# Reading a minibinder interface with thiol peroxidase, mutation by mutation

The target is a thiol peroxidase from Campylobacterales: MPTFKGTQVKLYGKSLDVGQDAPIITLVANDLSEKTVGGSNGSYQVISVMPSIDTGVCQVQTRVFNEKASKLANTKVYSISVDLPFALGRFCGSDGINDMIVLSDFRDKLFGKIYGLLLQDGPLQGLLTRAVIVVNPEGKIVYQEICDEITNEPDYSKALATIK

The starting design is a helical minibinder of 79 residues: NNYHRMSPGEQAAYRREVRRILNPIMLRLLDIRDRLGDRDPRGAAIAEALRQIAEKMAHRAGEVDIPALRRFLAFLRRQ

Predicted structure:
């Protein structure tokens, strides 16, 4: 169980396993179009998960992966939160995020439920926990980090080291 | 079905329709699972169904019979 400011919080269901097929989930982009994460799309997928794009640690996480993803061959980078698409649009415009696909799980939270990343209690209930998932070009999960403390940054170097 | 004879655009539209039907199926399966006790054998059946959905969506969307999926969704909604 992760913590929020040292207090344990519950996640919905169970997290997925490294080595399993990454479920394909449809999410909503800032322009209200539908995009998918998971499955095989011929590239690595860096799936950056956070409580909200509107917080400082989430913005750092997003900027780090956006900058580093532009340097990786055959890699797509996704940011997932439950923020409304309109909030995602404001963040992308103001922060110059150009190399990353920013997506919302707001409609039915199916990503959070299937991936076991939806917070069930505490002050962040209904948001996603902080996590990083890497999916290989064949659609298998090769890295998963669920941050032990939601306010801490993930290990960016360890996640990116799984990409070859 | 004629998936392999479809154009790339038709295949993409077919995969989108499969996903549109599978999303409420997954949500319904999760809702049913949430009502089960920890030892209910239907929990394992739901976990297996969710694994099969992930595999089919990842590798075999063209093998999916859309009318059968719709009937399964209707069945799940009665549960």
């Amino acid at each position: 169980m992760p913590t929020f400011k040292g207090t344990q919080v519950k996640l919905y269901g169970k997290s997925l396993d490294v080595g399993q097929d990454a479920p394909i989930i449809t999410l909503v982009a800032n322009d209200l179009s539908e995009k998918t994460v998971g499955g095989s799309n011929g590239s690595y997928q860096v799936i950056s998960v956070m409580p909200s794009i509107d917080t400082g640690v989430c913005q750092v996480q997003t900027r780090v992966f956006n900058e580093k993803a532009s340097k990786l061959a055959n890699t797509k980078v996704y940011s997932i939160s439950v923020d409304l698409p309109f909030a995602l649009g404001r963040f992308c415009g103001s922060d110059g995020i150009n190399d990353m696909i920013v997506l919302s799980d707001f409609r039915d939270k199916l990503f959070g439920k299937i991936y076991g990343l939806l917070l069930q209690d505490g002050p962040l209930q209904g948001l996603l926990t902080r996590a990083v998932i890497v999916v290989n070009p064949e659609g298998k999960i090769v890295y998963q980090e669920i941050c032990d403390e939601i306010t801490n940054e993930p290990d960016y170097s360890k996640a990116l080291a799984t990409i070859k | 079905n004629n998936y392999h004879r479809m154009s790339p655009g038709e295949q993409a539209a077919y995969r989108r329709e499969v996903r549109r039907i599978l999303n409420p199926i997954m949500l319904r399966l999760l809702d049913i699972r949430d009502r089960l006790g920890d030892r209910d054998p239907r929990g394992a059946a739901i976990a297996e169904a969710l694994r099969q959905i992930a595999e089919k969506m990842a590798h075999r969307a063209g093998e999916v019979d859309i009318p059968a999926l719709r009937r399964f969704l209707a069945f799940l909604r009665r549960q």

The site combines a target helix carrying L110, K113 and I114, strand residues D21, I25, T26 and T36, and loop residues Y12, P23, I24, G39 and D108. At the start, binder helix 1 runs from target T36 across L110 to Y12, while helix 2 lies by target D21, P23 and I24.

All structures and effects described here are computed predictions that have not been verified by experiment. Each candidate is made from the parent, the best design so far, and compared with it.

## 1. What do R19E and R33Q do in helix 1?

Result: The candidate scores far below the parent. Binder R19 rests against target T36, while R33 grazes target Y12 and G13. With both arginines replaced, the binder can no longer be placed reliably. Lost contact or the shift toward negative charge could be responsible, and the two mutations cannot be separated.

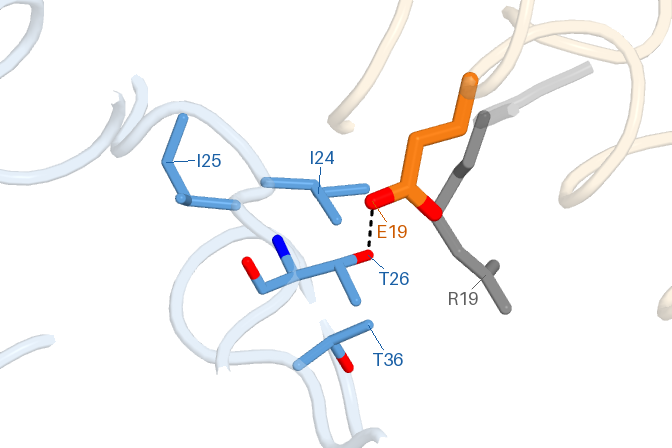
R19E near target I24, T26 and T36, with the old side chain in gray, the new one in orange and target residues in blue. Dashes in these pictures mark polar contacts in a single prediction; the text follows the consensus of the predictions, so the two can differ.

## 2. How does L27V fare in helix 1?

Result: It is predicted to bind far worse. Binder L27 lies against target D108 and L110, and the valine version has no dependable docking position. Valine is shorter and less comfortable in a helix, so leucine probably supplies reach or stability that being hydrophobic does not guarantee.

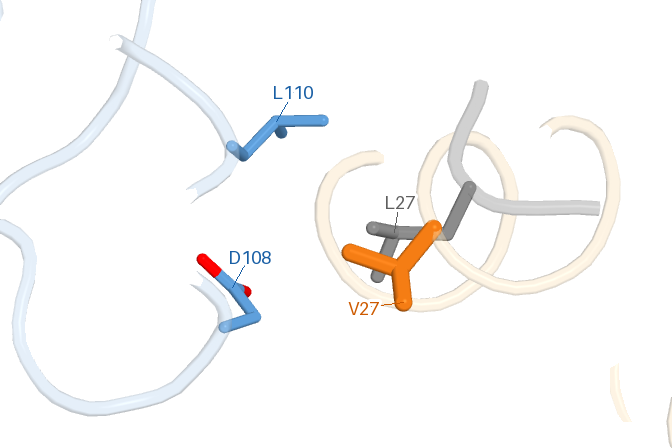
L27V beside target D108 and L110.

## 3. What happens with L50M and A58S in helix 2?

Result: The predicted effect is strongly negative. In the parent, L50 only brushes target I114, and A58 skims target I24, G39 and S40. The candidate yields no trustworthy complex. Such faint contacts do not explain so large a loss, though the binder's own packing may be disturbed.

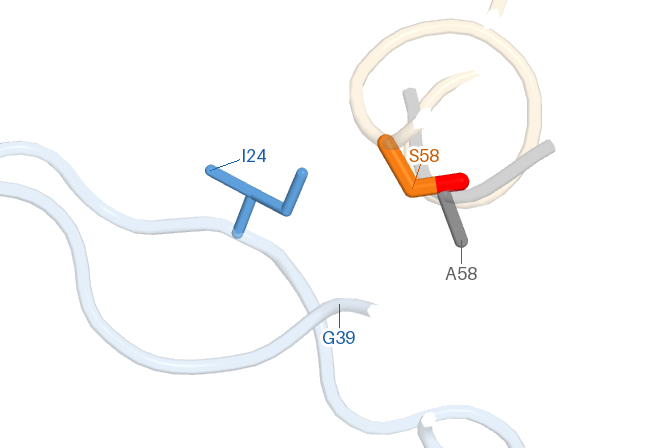
A58S near target I24 and G39.

## 4. What if helix 2 takes R51I and H59N?

Result: This candidate is predicted to bind far better and becomes the parent. Binder R51 has no stable partner on the target, whereas I51 just reaches target I114. Position 59 trades a hydrogen bond to target D21 for contact with target I24.

Elsewhere, binder R33 gains a hydrogen bond to target Y12, and binder E55 takes over from A54 against target P23. Binder R19 and M26 lose their contacts with target T36 and I114, respectively. A nonpolar residue near I114 may suit the surface better than arginine, but neither mutation is tested alone.

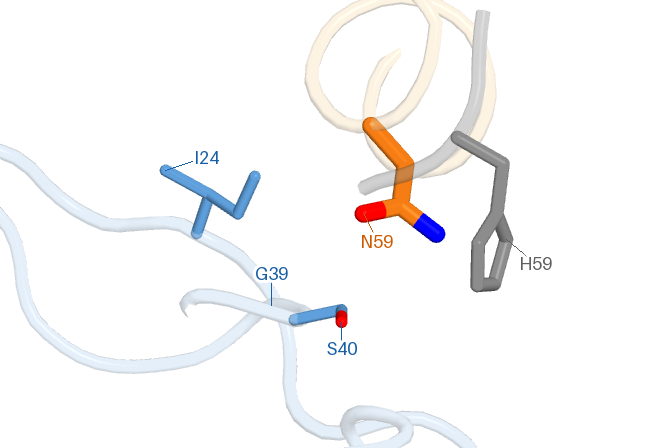
H59N near target I24, G39 and S40, with the old binder laid onto the new pose.

## 5. Where do D34P and N59I lead?

Result: The pair is expected to hurt. In helix 2, I59 meets target D21 as well as I24, but in helix 1, P34 gives up aspartate's hydrogen bond and contact with target Y12. Binder R33 also loses its bond to Y12, and L30 leaves target I114. Proline cannot replace the carboxylate and may distort the helix.

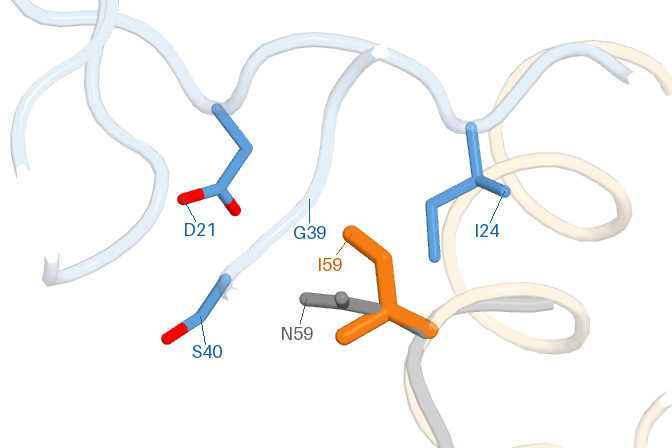
N59I among target D21, I24, G39 and S40.

## 6. What does R19Y change in helix 1?

Result: It scores above the parent and is carried forward. Binder R19 now leans on target I24, and tyrosine keeps that contact while also reaching T36. Binder A58 replaces N59 against I24. The flat ring plausibly covers the nonpolar parts of this patch better than a flexible, charged chain.

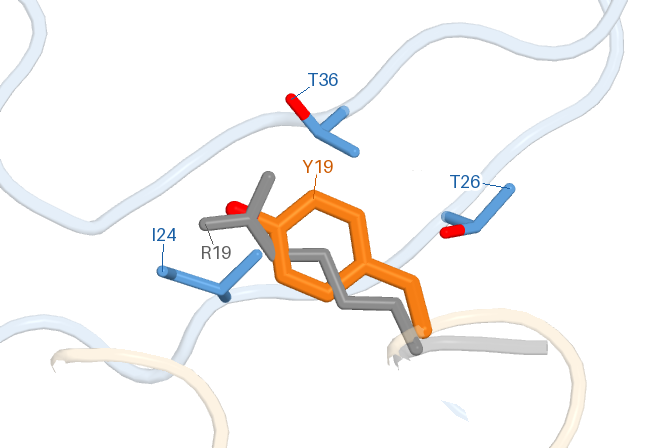
R19Y beside target I24, T26 and T36.

## 7. Does R5N matter?

Result: Predicted binding is about the same, so the parent stays. Position 5 sits in a binder loop where neither side chain makes lasting contact with the target, which fits the neutral outcome.

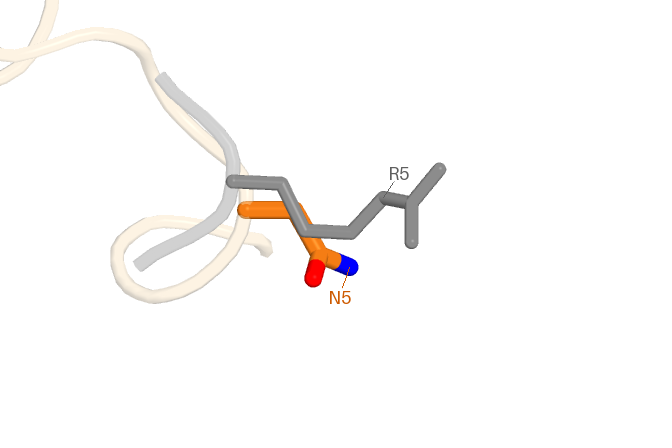
R5N, with no target residue close enough to be drawn.

## 8. What is the effect of E55T in helix 2?

Result: The candidate scores roughly level with the parent and is not kept. Threonine touches target P23 as glutamate does, while contact with target I24 passes from binder A58 to N59. Position 55 apparently does not need a negative charge.

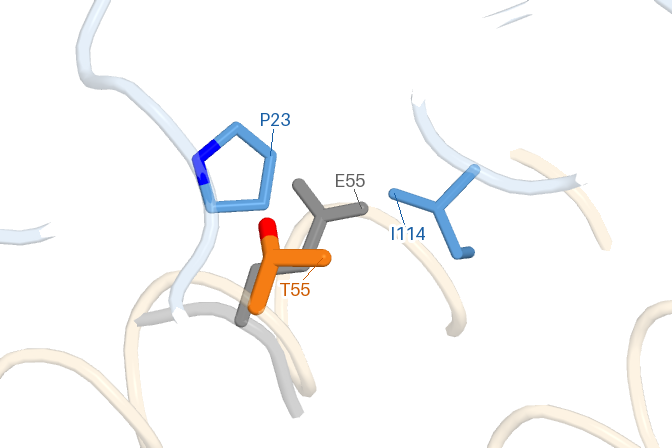
E55T near target P23 and I114.

## 9. How does helix 1 respond to N23Q and L27Y?

Result: The pair is expected to hurt badly. Binder N23 and L27 both sit against target L110, with L27 also meeting D108. Once both are enlarged, no convincing bound arrangement emerges. Crowding around L110 is a reasonable guess, though either mutation could be responsible.

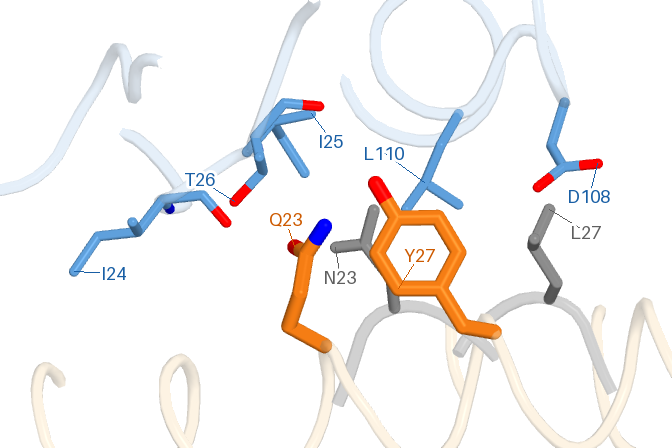
N23Q and L27Y with target I24, I25, T26, D108 and L110.

## 10. What follows from R33K in helix 1?

Result: The predicted effect is neutral, and R33 stays. Lysine keeps the positive charge but loses the hydrogen bond to target Y12, suggesting that this particular bond contributes little.

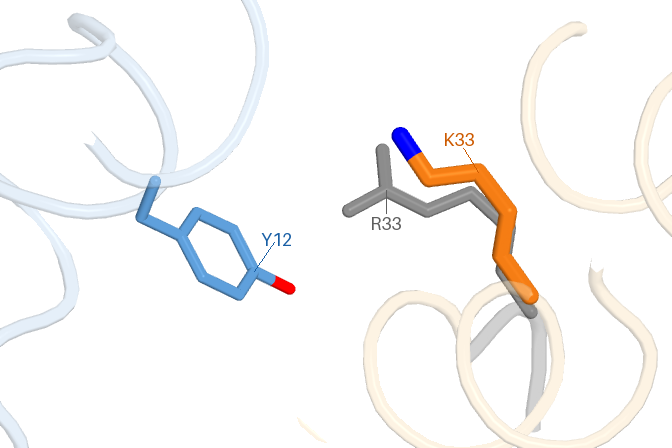
R33K beside target Y12.

## 11. What do Y19W and L30F bring to helix 1?

Result: The candidate is predicted to bind far worse. F30 retains leucine's target partners Y12, K113 and I114, while W19 keeps target I24 but exchanges T36 for P23.

The whole binder shifts. Its N23 gains a hydrogen bond to the backbone of target I24, and its M26 moves from target L110 to I114. In helix 2, E55 and A58 come away from target P23 and I24. The larger rings may pry the binder out of a better overall fit.

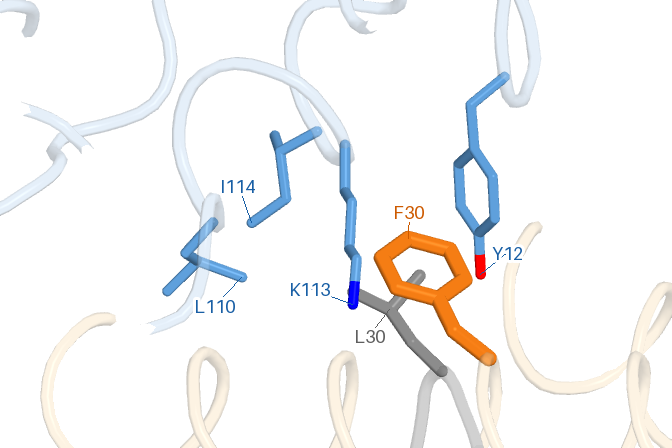
L30F among target Y12, L110, K113 and I114.

## 12. How do I46V and N59H play out in helix 2?

Result: Predicted binding hardly changes, and the parent stands. Position 46 has no sustained target contact in either form. H59 settles against target I24, which N59 only skirts. Since histidine returns at no evident cost, R51I may have driven the gain in candidate 4, although the background differs.

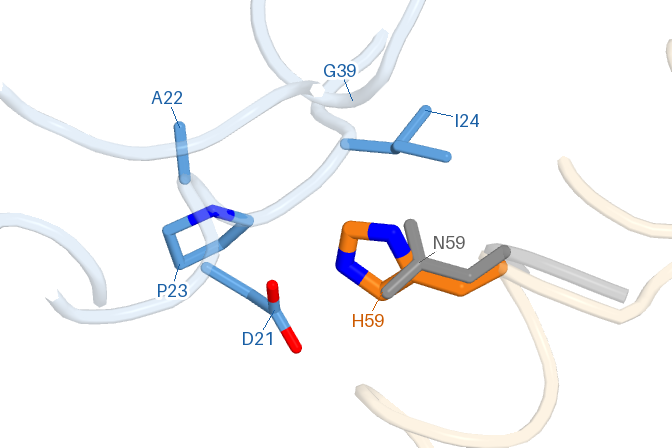
N59H near target D21, P23, I24 and G39.

## 13. What does D34L do in helix 1?

Result: It scores far below the parent. Binder D34 lies against target Y12 and hydrogen bonds to it. Leucine's side chain cannot form that bond, and the binder's placement becomes uncertain. This single mutation suggests that the polar pairing matters, in line with candidate 5.

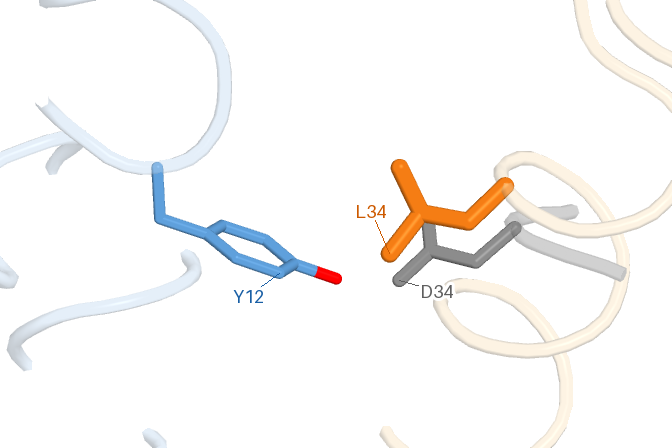
D34L beside target Y12.

## 14. What comes of pairing Y19H with A58E?

Result: The predicted effect is large and negative. Binder Y19 in helix 1 and A58 in helix 2 both meet target I24, and Y19 also covers T36. The candidate finds no well-defined position on the target. Histidine offers a smaller, more polar ring, and glutamate brings bulk and charge toward a hydrophobic residue, so either could contribute.

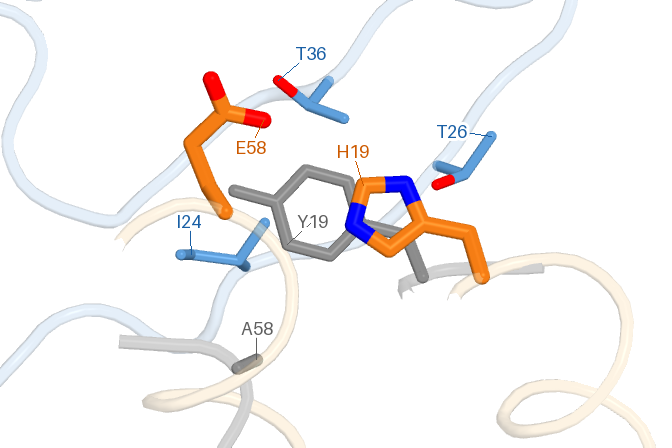
Y19H and A58E near target I24, T26 and T36.

## 15. How does helix 1 take L30R?

Result: The mutation is expected to hurt greatly. Binder L30 nestles among target Y12, K113 and I114, and with arginine there the complex cannot be modelled with confidence. The likely problem is a positive charge forced into a largely nonpolar spot beside a target lysine.

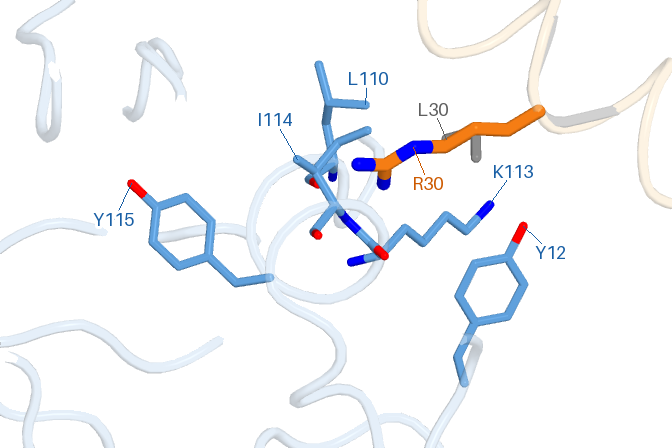
L30R near target Y12, L110, K113 and I114, with the variant laid onto the earlier design's pose.

## 16. What about E55Q and N59D in helix 2?

Result: The candidate roughly ties with the parent, which is retained. Q55 preserves the contact with target P23. D59 puts a negative charge near target D21, yet no net penalty appears, perhaps because water screens the repulsion at the interface's edge.

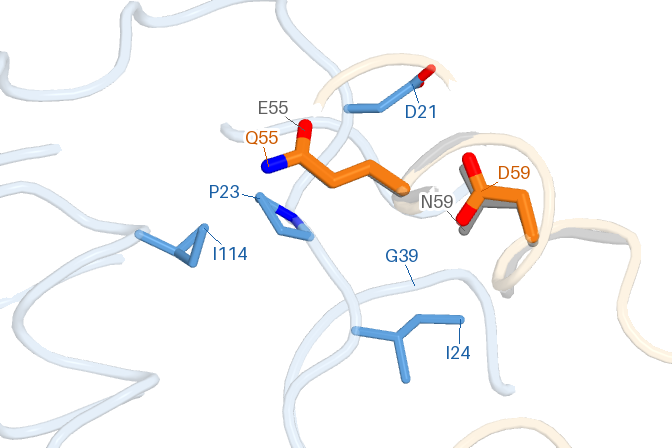
N59D and E55Q with target D21, P23, I24 and I114.

## 17. What happens with E55L and R78Q?

Result: The candidate is predicted to bind better, and both mutations pass into the parent. In helix 2, L55 keeps glutamate's contact with target P23 and adds I114, bridging hydrophobic residues. Position 78, in helix 3, has no persistent target contact before or after. That makes leucine the likelier cause, although it is not tested alone.

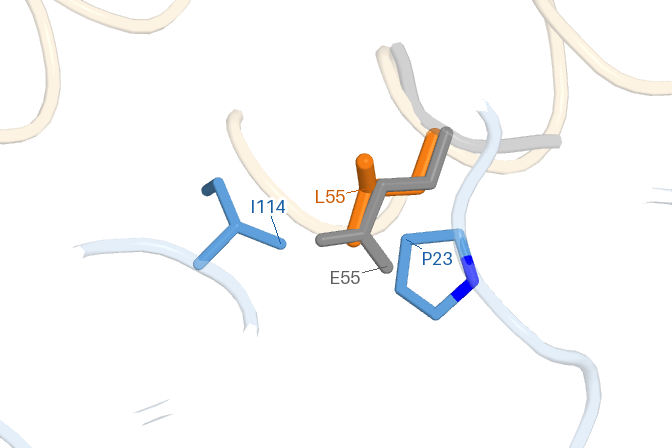
E55L beside target P23 and I114.

## 18. How do D34T and I51K fare together?

Result: They score far below the parent. In helix 1, T34 loses the hydrogen bond to target Y12 and only grazes it. In helix 2, K51 makes fuller contact with target I114 than isoleucine does, but brings a charge to that nonpolar side chain. Either change may be costly.

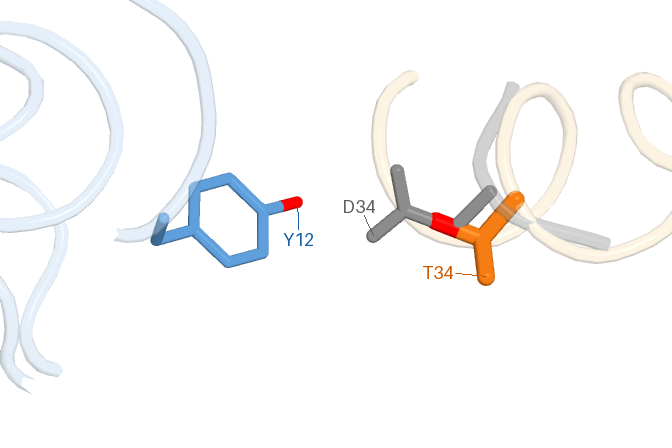
D34T beside target Y12.

## The final design

Candidate 17 is the best overall. It carries R19Y, R51I, E55L, H59N and R78Q, has a confidently modelled interface, and is predicted to bind far better than the starting design.

Its sequence is: NNYHRMSPGEQAAYRREVYRILNPIMLRLLDIRDRLGDRDPRGAAIAEALIQIALKMANRAGEVDIPALRRFLAFLRQQ

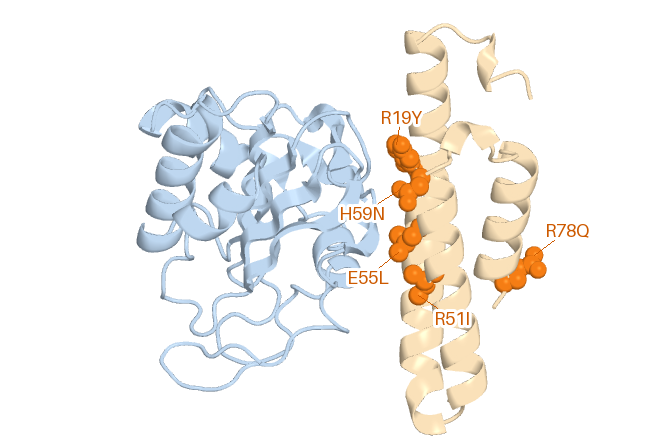
The final complex, with the target in pale blue, the binder in pale orange and side chains that differ from the start as orange spheres.

## What this target wants from a binder

The predictions favor a closely fitted, mostly nonpolar face on helix 1. Binder N23, M26 and L27 gather around target L110, and L30 fits among target Y12, K113 and I114. Leucine is preferred at both 27 and 30. On one side of this core, the predictions favor tyrosine at 19, spanning target I24 and T36. On the other, they favor aspartate at 34, hydrogen bonded to target Y12, while binder R33's bond to the same residue appears dispensable.

On helix 2, the favored pattern is isoleucine at 51, leucine at 55 bridging target P23 and I114, and a small alanine at 58 against target I24. Those preferences rest on paired mutations and are less certain. Binder positions 5 and 59 appear more tolerant.

The predictions argue against shortening binder L27, putting a positive charge at 30 or removing the hydrogen bond at 34. More tentatively, they disfavor extra bulk along the helix 1 face and charged side chains at 51 or 58.